The starting design is a 63-residue minibinder that lays two helices against a mostly helical face of its target, a DUF4376 domain-containing protein from Rhizobiaceae. All structures and outcomes described here are computed predictions, and none has been measured in the lab.

Target sequence: MLLKLKKDLTPIRDAALARIDREAEATRGIFMTLGSGQAMVYDQKRDEAENFMRDQDINHGEIPHLVAEAAMNQITLFDQAVIYLTMRQQWLTVSPMIEDRRLAAKAAVSLAMTPAEIEAAATVDWKLF

Starting binder: QMSREEIRKLLRKLIRIAVKELRSPREELKEGGDDDSEEFFEIIQDKINDIVEEILKIISEFQ

The two are predicted to dock like this:
């Protein structure tokens, strides 16, 4: 009986780990568009914005996301570049806060010895500030 | 309480508002430096950090 009770914690533990990851991802979604290709898009937008800020006469073929989005938003290239860099800075600020909570919660779930301890460990406060 | 989606939309709106407030300082910075692009970039980065700090404080009231 005791051995079976230890095996029964595995499904509860796995569910808690998955919940923590889902909630972390949902929190990330406040600050960025989610998706497998989005990291590369954000890196390119950051690079275009920085290149534009260092050379405002840069060839527009080198900054295609910046040009297209500024036109769509009906703002200057400078304003759009500041938006890109502001969004990047926000991500740099909040990303470690989310990751620290995610990793700490998953570690606590792994160490928990009862269903009640697992549930407590999986109940994360995602208010970053 | 606002949903995460509503907070995300507010965040984008606040960013656009804050960026428009930078237009006057941009013109002043250009008058001061012809080809000091790295100094210009550093000043803009400092202002971006201030913008981010202010926006995150506002957003925190809706989490």
């Amino acid at each position: 009986m005791l051995l079976k009770l230890k095996k029964d914690l595995t499904p509860i533990r796995d569910a808690a780990l998955a919940r923590i990851d889902r909630e972390a991802e949902a929190t990330r979604g406040i600050f960025m568009t989610l998706g497998s290709g989005q990291a590369m898009v954000y890196d390119q937008k950051r690079d275009e914005a920085e290149n534009f800020m260092r050379d405002q006469d840069i060839n527009h073929g080198e900054i295609p996301h910046l040009v297209a989005e500024a036109a769509m938003n009906q703002i200057t290239l400078f304003d759009q570049a500041v938006i890109y860099l502001t969004m990047r800075q926000q991500w740099l600020t909040v990303s470690p806060m989310i990751e620290d909570r995610r990793l700490a919660a998953k570690a606590a779930v792994s160490l928990a010895m009862t269903p009640a301890e697992i549930e407590a460990a999986a109940t994360v406060d995602w208010k970053l500030f | 309480q606002m949903s995460r989606e509503e907070i995300r939309k507010l965040l984008r709106k606040l960013i656009r508002i804050a960026v428009k407030e930078l237009r006057s300082p941009r013109e002043e910075l250009k008058e001061g430096g012809d080809d000091d692009s790295e100094e210009f970039f550093e000043i803009i980065q400092d202002k971006i950090n201030d913008i981010v700090e202010e926006i995150l404080k506002i957003i925190s009231e809706f989490q």

The binder's first helix runs from target I30 and F31 past I83 and V82 to F78. The second returns from target R54, crosses T86 and Q89, and ends by F129. Each mutant is built on the current lead, the best design so far, which at first is the starting binder.

## V19H and K30R

The replacements are V to H at position 19 and K to R at position 30. V19 rests against target D79, V82 and I83, while K30 has no lasting contact. If the binder takes on this pair, its engagement will likely be severely impaired. No reliable bound arrangement emerges, perhaps because polar histidine suits the greasy V82 and I83 poorly.

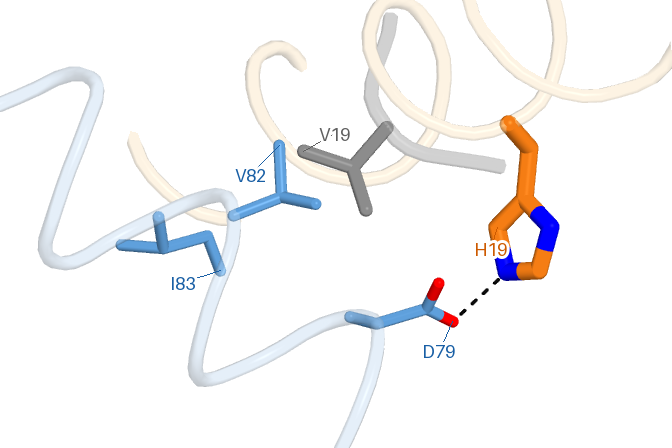
V19H beside target D79, V82 and I83, with the old side chain gray, the new one orange and target residues blue. Dashes in these pictures mark polar contacts in a single prediction; the text follows the consensus of the predictions, so the two can differ.

## A18I and L22M

Next come A to I at position 18, which makes no regular contact, and L to M at position 22, which touches target V82. This mutant is predicted to lose much affinity. Neither new residue holds the target, and binder R8 loses its hydrogen bond to the target's G29 backbone. The altered shapes may shift how the helix sits.

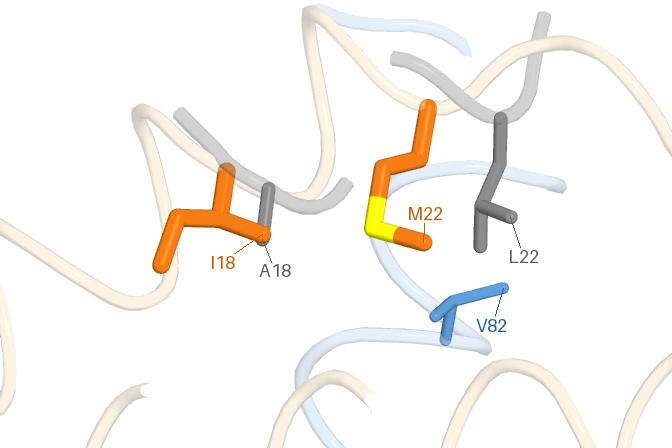
L22M and A18I with target V82.

## V19T and I44R

This mutant has V to T at position 19, facing target D79, V82 and I83, and I to R at position 44, facing target F78. The predicted outcome is a large loss of affinity. The binder cannot be placed with confidence, plausibly because both replacements bring polar groups to hydrophobic contacts.

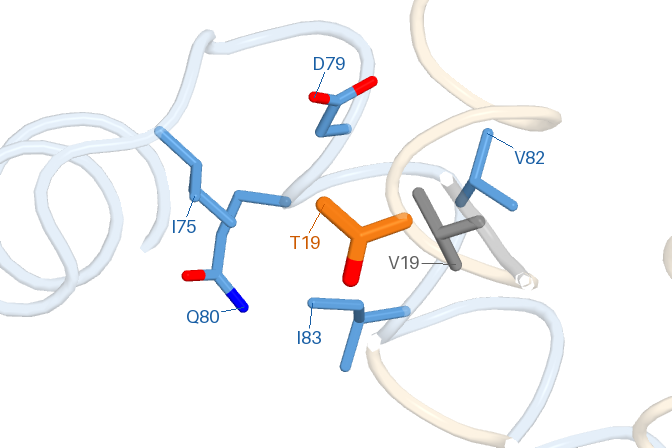
V19T laid onto the earlier design's pose, near target D79, V82 and I83.

## F40Y and V52E

F to Y at position 40 alters a contact with target F78, and V to E at position 52 alters one with target T86, Q89 and Q90. This form is expected to grip far less tightly. It finds no convincing pose. Burying glutamate's charge is a possible cause, although tyrosine's hydroxyl could contribute.

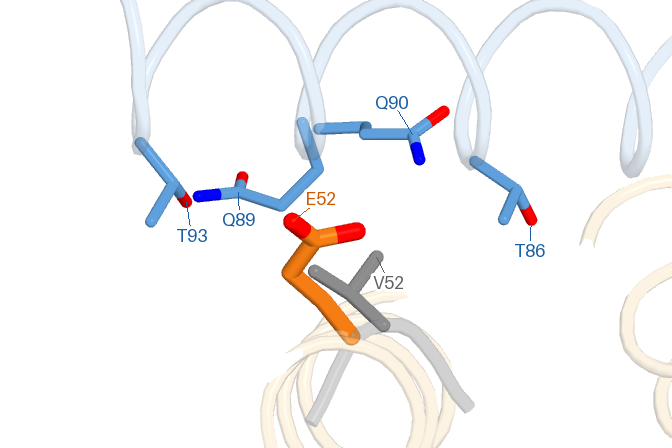
V52E among target T86, Q89, Q90 and T93.

## I7Q and Q63Y

Here I to Q at position 7 accompanies Q to Y at position 63. I7 touches target I30, while Q63 meets target K127 and hydrogen-bonds to the L128 backbone. Predicted binding is down against the current lead. The new residues still reach I30 and K127, but the hydrogen bond is gone, and glutamine is probably a poorer partner for the nonpolar I30.

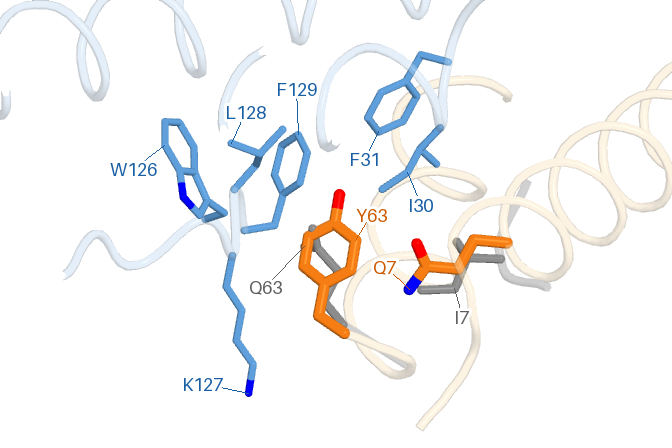
Q63Y and I7Q with target I30, K127 and L128.

## R8Q and R26Q

The pair is R to Q at position 8 and R to Q at position 26. R8 lies against target I30 and hydrogen-bonds to T33 and the G29 backbone; R26 touches target F78. With the current lead as the baseline, computed affinity stays about level. The glutamines keep all but the T33 bond, suggesting neither charge is essential here. The starting design remains the current lead.

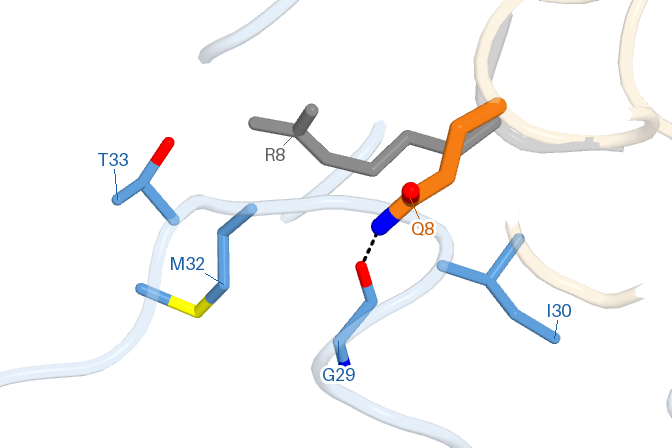
R8Q beside target G29, I30 and T33.

## R4N and S37P

This mutant combines R to N at position 4, which leans on target A26 and I30, with S to P at position 37, next to target R54. With these replacements, engagement will likely be enhanced. N4 keeps only I30 and P37 just grazes R54, so the contacts do not explain the gain. Proline may steady the start of the second helix. Both replacements are carried forward.

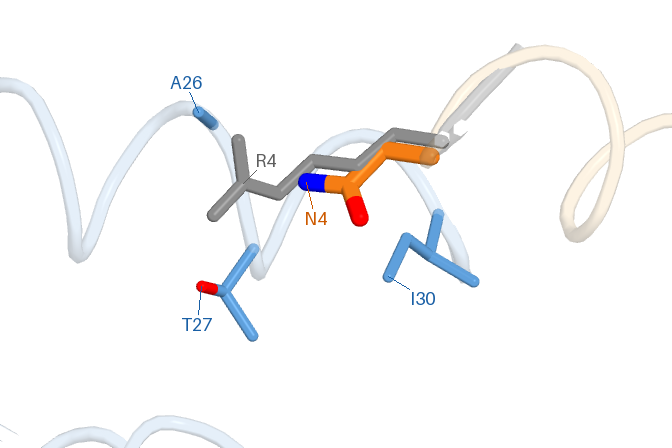
R4N near target A26, T27 and I30.

## L11M and F41G

The replacements are L to M at position 11, touching target I30, F31 and Q90, and F to G at position 41, touching target E50, M53 and R54. The mutant is predicted to roughly keep the current lead's affinity. M11 retains F31 and Q90, but G41 loses contact and binder E38 loses its salt bridge to R54. New contacts, including a hydrogen bond from binder Q45 to target Q89, may compensate. Neither replacement is kept.

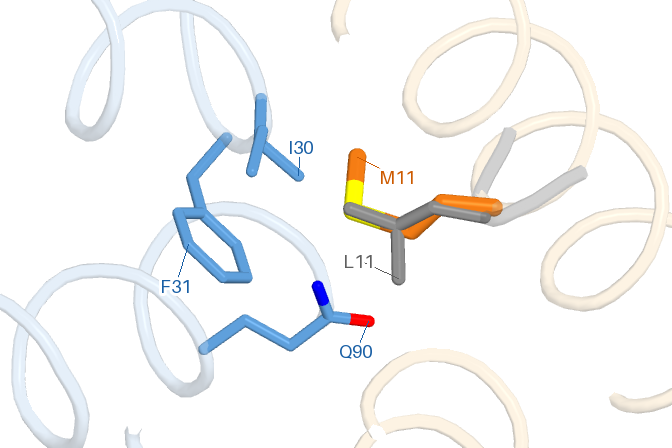
L11M with target I30, F31 and Q90.

## V19F and P25H

V to F at position 19, over target D79, V82 and I83, comes with P to H at position 25, beside target F78. The predicted outcome is a gain of affinity. F19 settles on V82 and H25 has no stable partner. Binder L11 now reaches target M87, R12 moves to I83, and I15 adds V82. The larger hydrophobic ring may reseat the helix, though its effect is not isolated. Both replacements join the current lead.

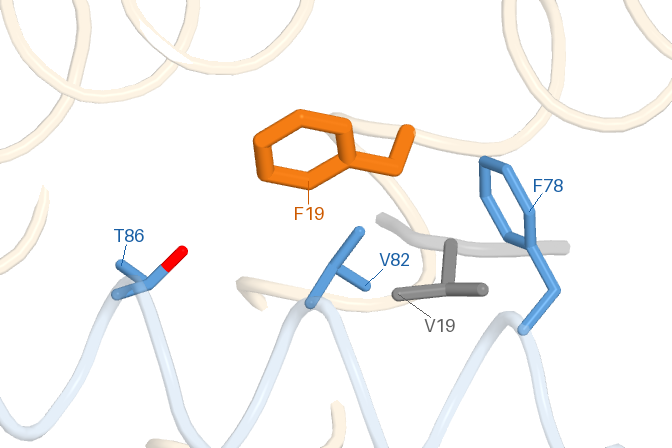
V19F near target F78, V82 and T86, with the old binder laid onto the new pose.

## Q45M and L56F

Next are Q to M at position 45, which has no consistent contact, and L to F at position 56, nestled among target F31, Q90, T93, V94 and F129. This form is modelled to grip less tightly. M45 gains target L85 and Q89, but F56 loses F31 and the first helix's contacts rearrange. The rigid ring may fit this hollow less well than leucine.

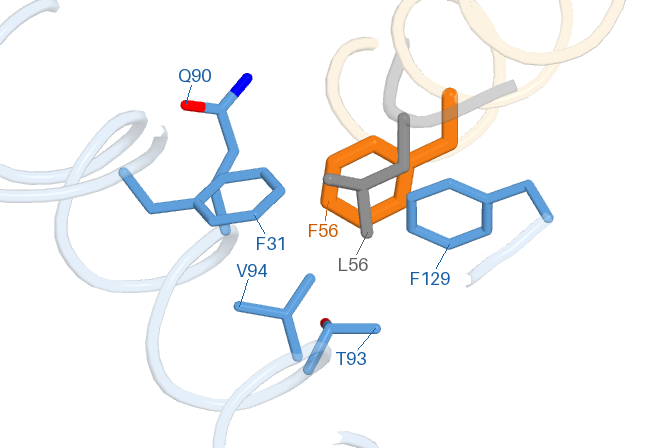
L56F among target F31, Q90, T93, V94 and F129.

## R8F and L11M

This mutant has R to F at position 8 and L to M at position 11. R8 bonds to the target's G29 backbone and touches I30; L11 meets target F31 and M87. Predicted binding is sharply down. F8 loses contact and M11 only brushes target Q90. Phenylalanine's side chain cannot donate the hydrogen bond that arginine and glutamine supply, a plausible cause given that L11M appears in an earlier neutral pair.

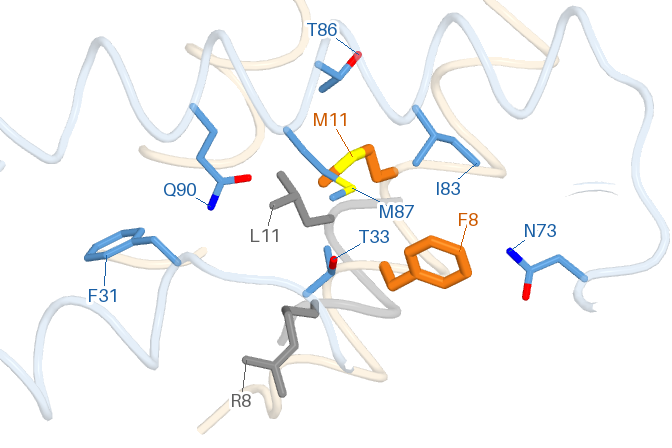
R8F and L11M with target F31, T33, M87 and Q90.

## F41G and E42D

F to G at position 41 removes the ring lying against target E50, M53 and R54, and E to D at position 42 shortens a residue with no lasting contact. Relative to the current lead, the pair greatly lowers computed affinity. Neither new residue engages, and binder L11, R12 and I15 lose contacts. Since F41G is tolerated with L11M in an earlier lead, context seems to matter: adjacent glycine and aspartate may weaken the helix.

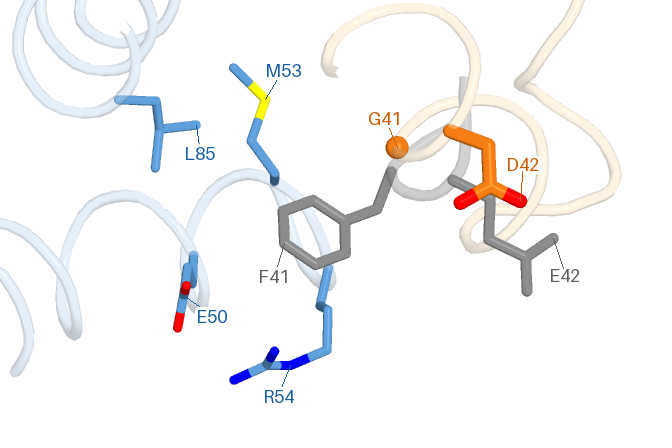
F41G and E42D near target E50, M53 and R54.

## I15M and R23I

The replacements are I to M at position 15 and R to I at position 23. I15 covers target V82, I83 and T86, while R23 hydrogen-bonds to target T76 and touches F78. If the binder adopts both, engagement will likely be badly impaired. Neither new side chain stays in contact. Isoleucine cannot make that bond, and methionine may lack the compact shape that position 15 needs.

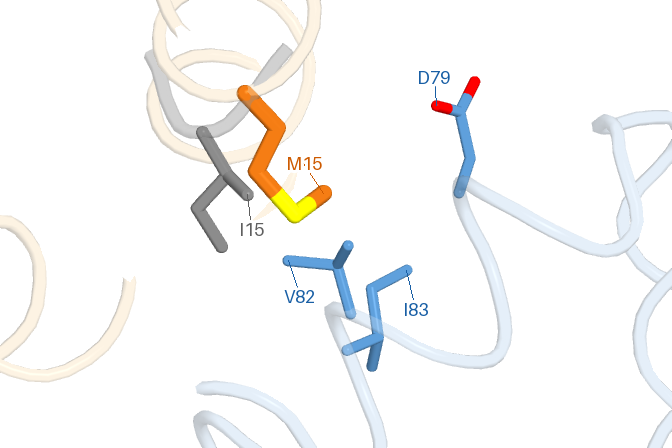
I15M near target D79, V82 and I83, with the old binder laid onto the new pose.

## L11F and R23Y

Here L to F at position 11, against target F31 and M87, accompanies R to Y at position 23, against target T76 and F78. The mutant is expected to lose considerable affinity. F11 disengages, and Y23 touches target Q56 and F78 without bonding to T76. Binder K30 also loses its salt bridge to target D57, so the bulky rings may displace the helix.

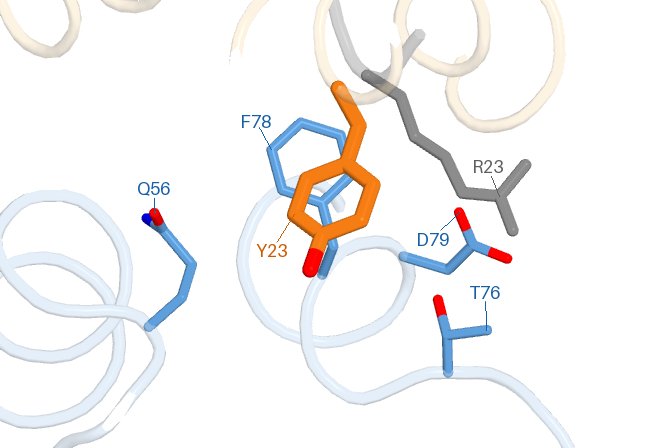
R23Y with target Q56, T76, F78 and D79.

## P37A and L56F

P to A at position 37, beside target R54, is paired with L to F at position 56, in the hollow around target F31, V94 and F129. The predicted outcome is a steep loss of affinity. There is no dependable pose to read contacts from, but losing proline's rigidity may compound an awkward fit at position 56.

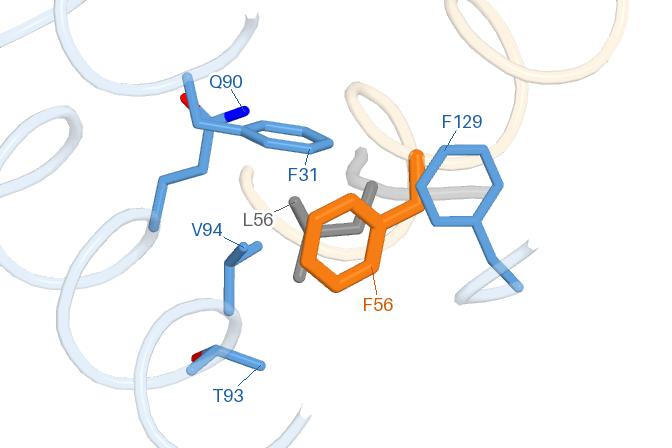
L56F with target F31, V94 and F129.

## P37Y and F41L

This mutant carries P to Y at position 37 and F to L at position 41. Both old residues touch target R54, and F41 also meets E50 and M53. This form is predicted to grip much less tightly. No trustworthy complex emerges, leaving the cause uncertain; both replacements could disturb the fit around R54.

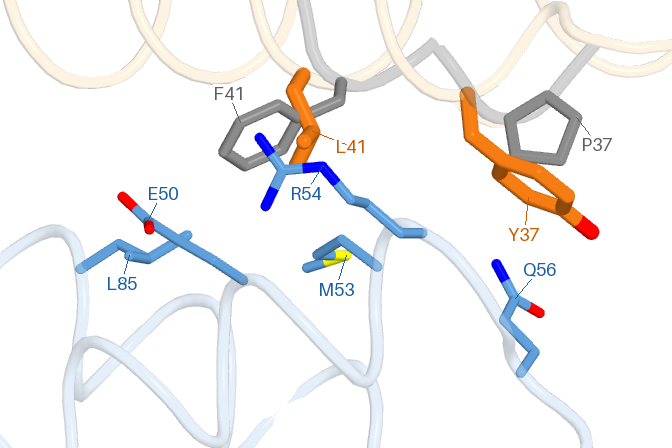
F41L and P37Y near target E50, M53, R54 and Q56.

## I15V and F41Y

The pair is I to V at position 15, over target V82, I83 and T86, and F to Y at position 41, over target E50, M53 and R54. Modelled binding is far below the current lead's. Y41 keeps its neighbors and adds a hydrogen bond to E50, but V15 shifts to target D79 and V82, and binder N4 and R8 lose their bonds to the target backbone. A local gain apparently cannot offset a disturbed first helix.

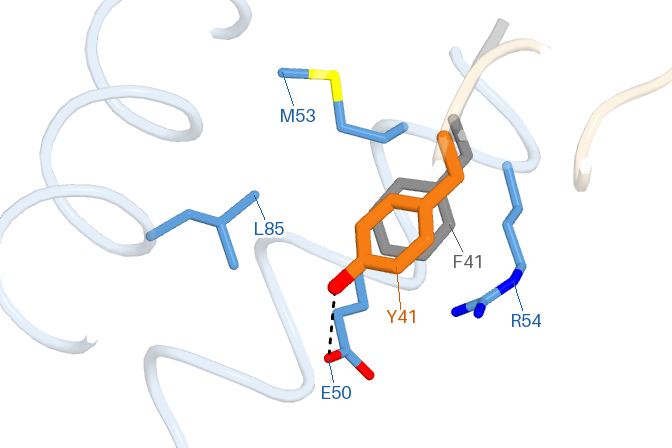
F41Y beside target E50, M53, R54 and L85.

## R16K and L56F

R to K at position 16 comes with L to F at position 56. R16 forms a salt bridge with target D79 and lies along I75 and I83; L56 sits by target F31, V94 and F129. Against the current lead, the pair lowers predicted affinity substantially. K16 loses contact despite keeping the charge, suggesting that arginine's reach and shape matter. F56 keeps leucine's neighbors, but binder K57 and S60 come away from F129.

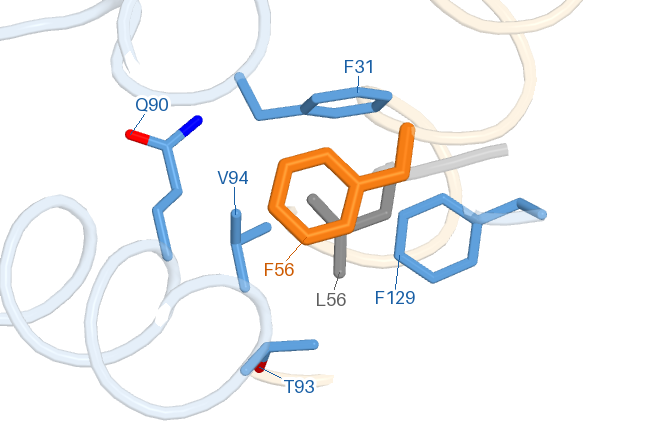
L56F surrounded by target F31, Q90, T93, V94 and F129.

## The resulting design

The best design overall carries R4N, V19F, P25H and S37P. It is predicted to bind far better than the start, with a confidently modelled interface.

Final binder: QMSNEEIRKLLRKLIRIAFKELRSHREELKEGGDDDPEEFFEIIQDKINDIVEEILKIISEFQ

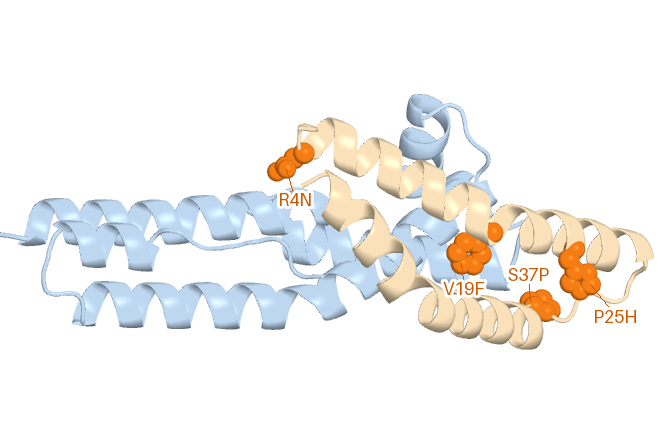
The final complex, with the target pale blue, the binder pale orange and side chains that differ from the start as orange spheres.

## What the target wants

The predictions favor a hydrophobic center with closely fitted shapes, though paired replacements make each preference an inference. On the first helix, L11, I15 and F19 cover target F31, M87, I83 and V82. On the second, F40, I44, I48, V52 and L56 run from target F78 to F129.

Around that center, they favor hydrogen-bond donors at binder positions 4 and 8 for the target's A26 and G29 backbone, and arginines at 16 and 23 for target D79 and T76. Near target R54, the favored combination is P37, a negative E38 and F41, although the need for that ring depends on context.

The predictions argue against polar or charged side chains at binder positions 19, 44 and 52, phenylalanine at 8, 11 or 56, and reshaping I15. They favor keeping both helices seated along their length over adding a local contact that costs others.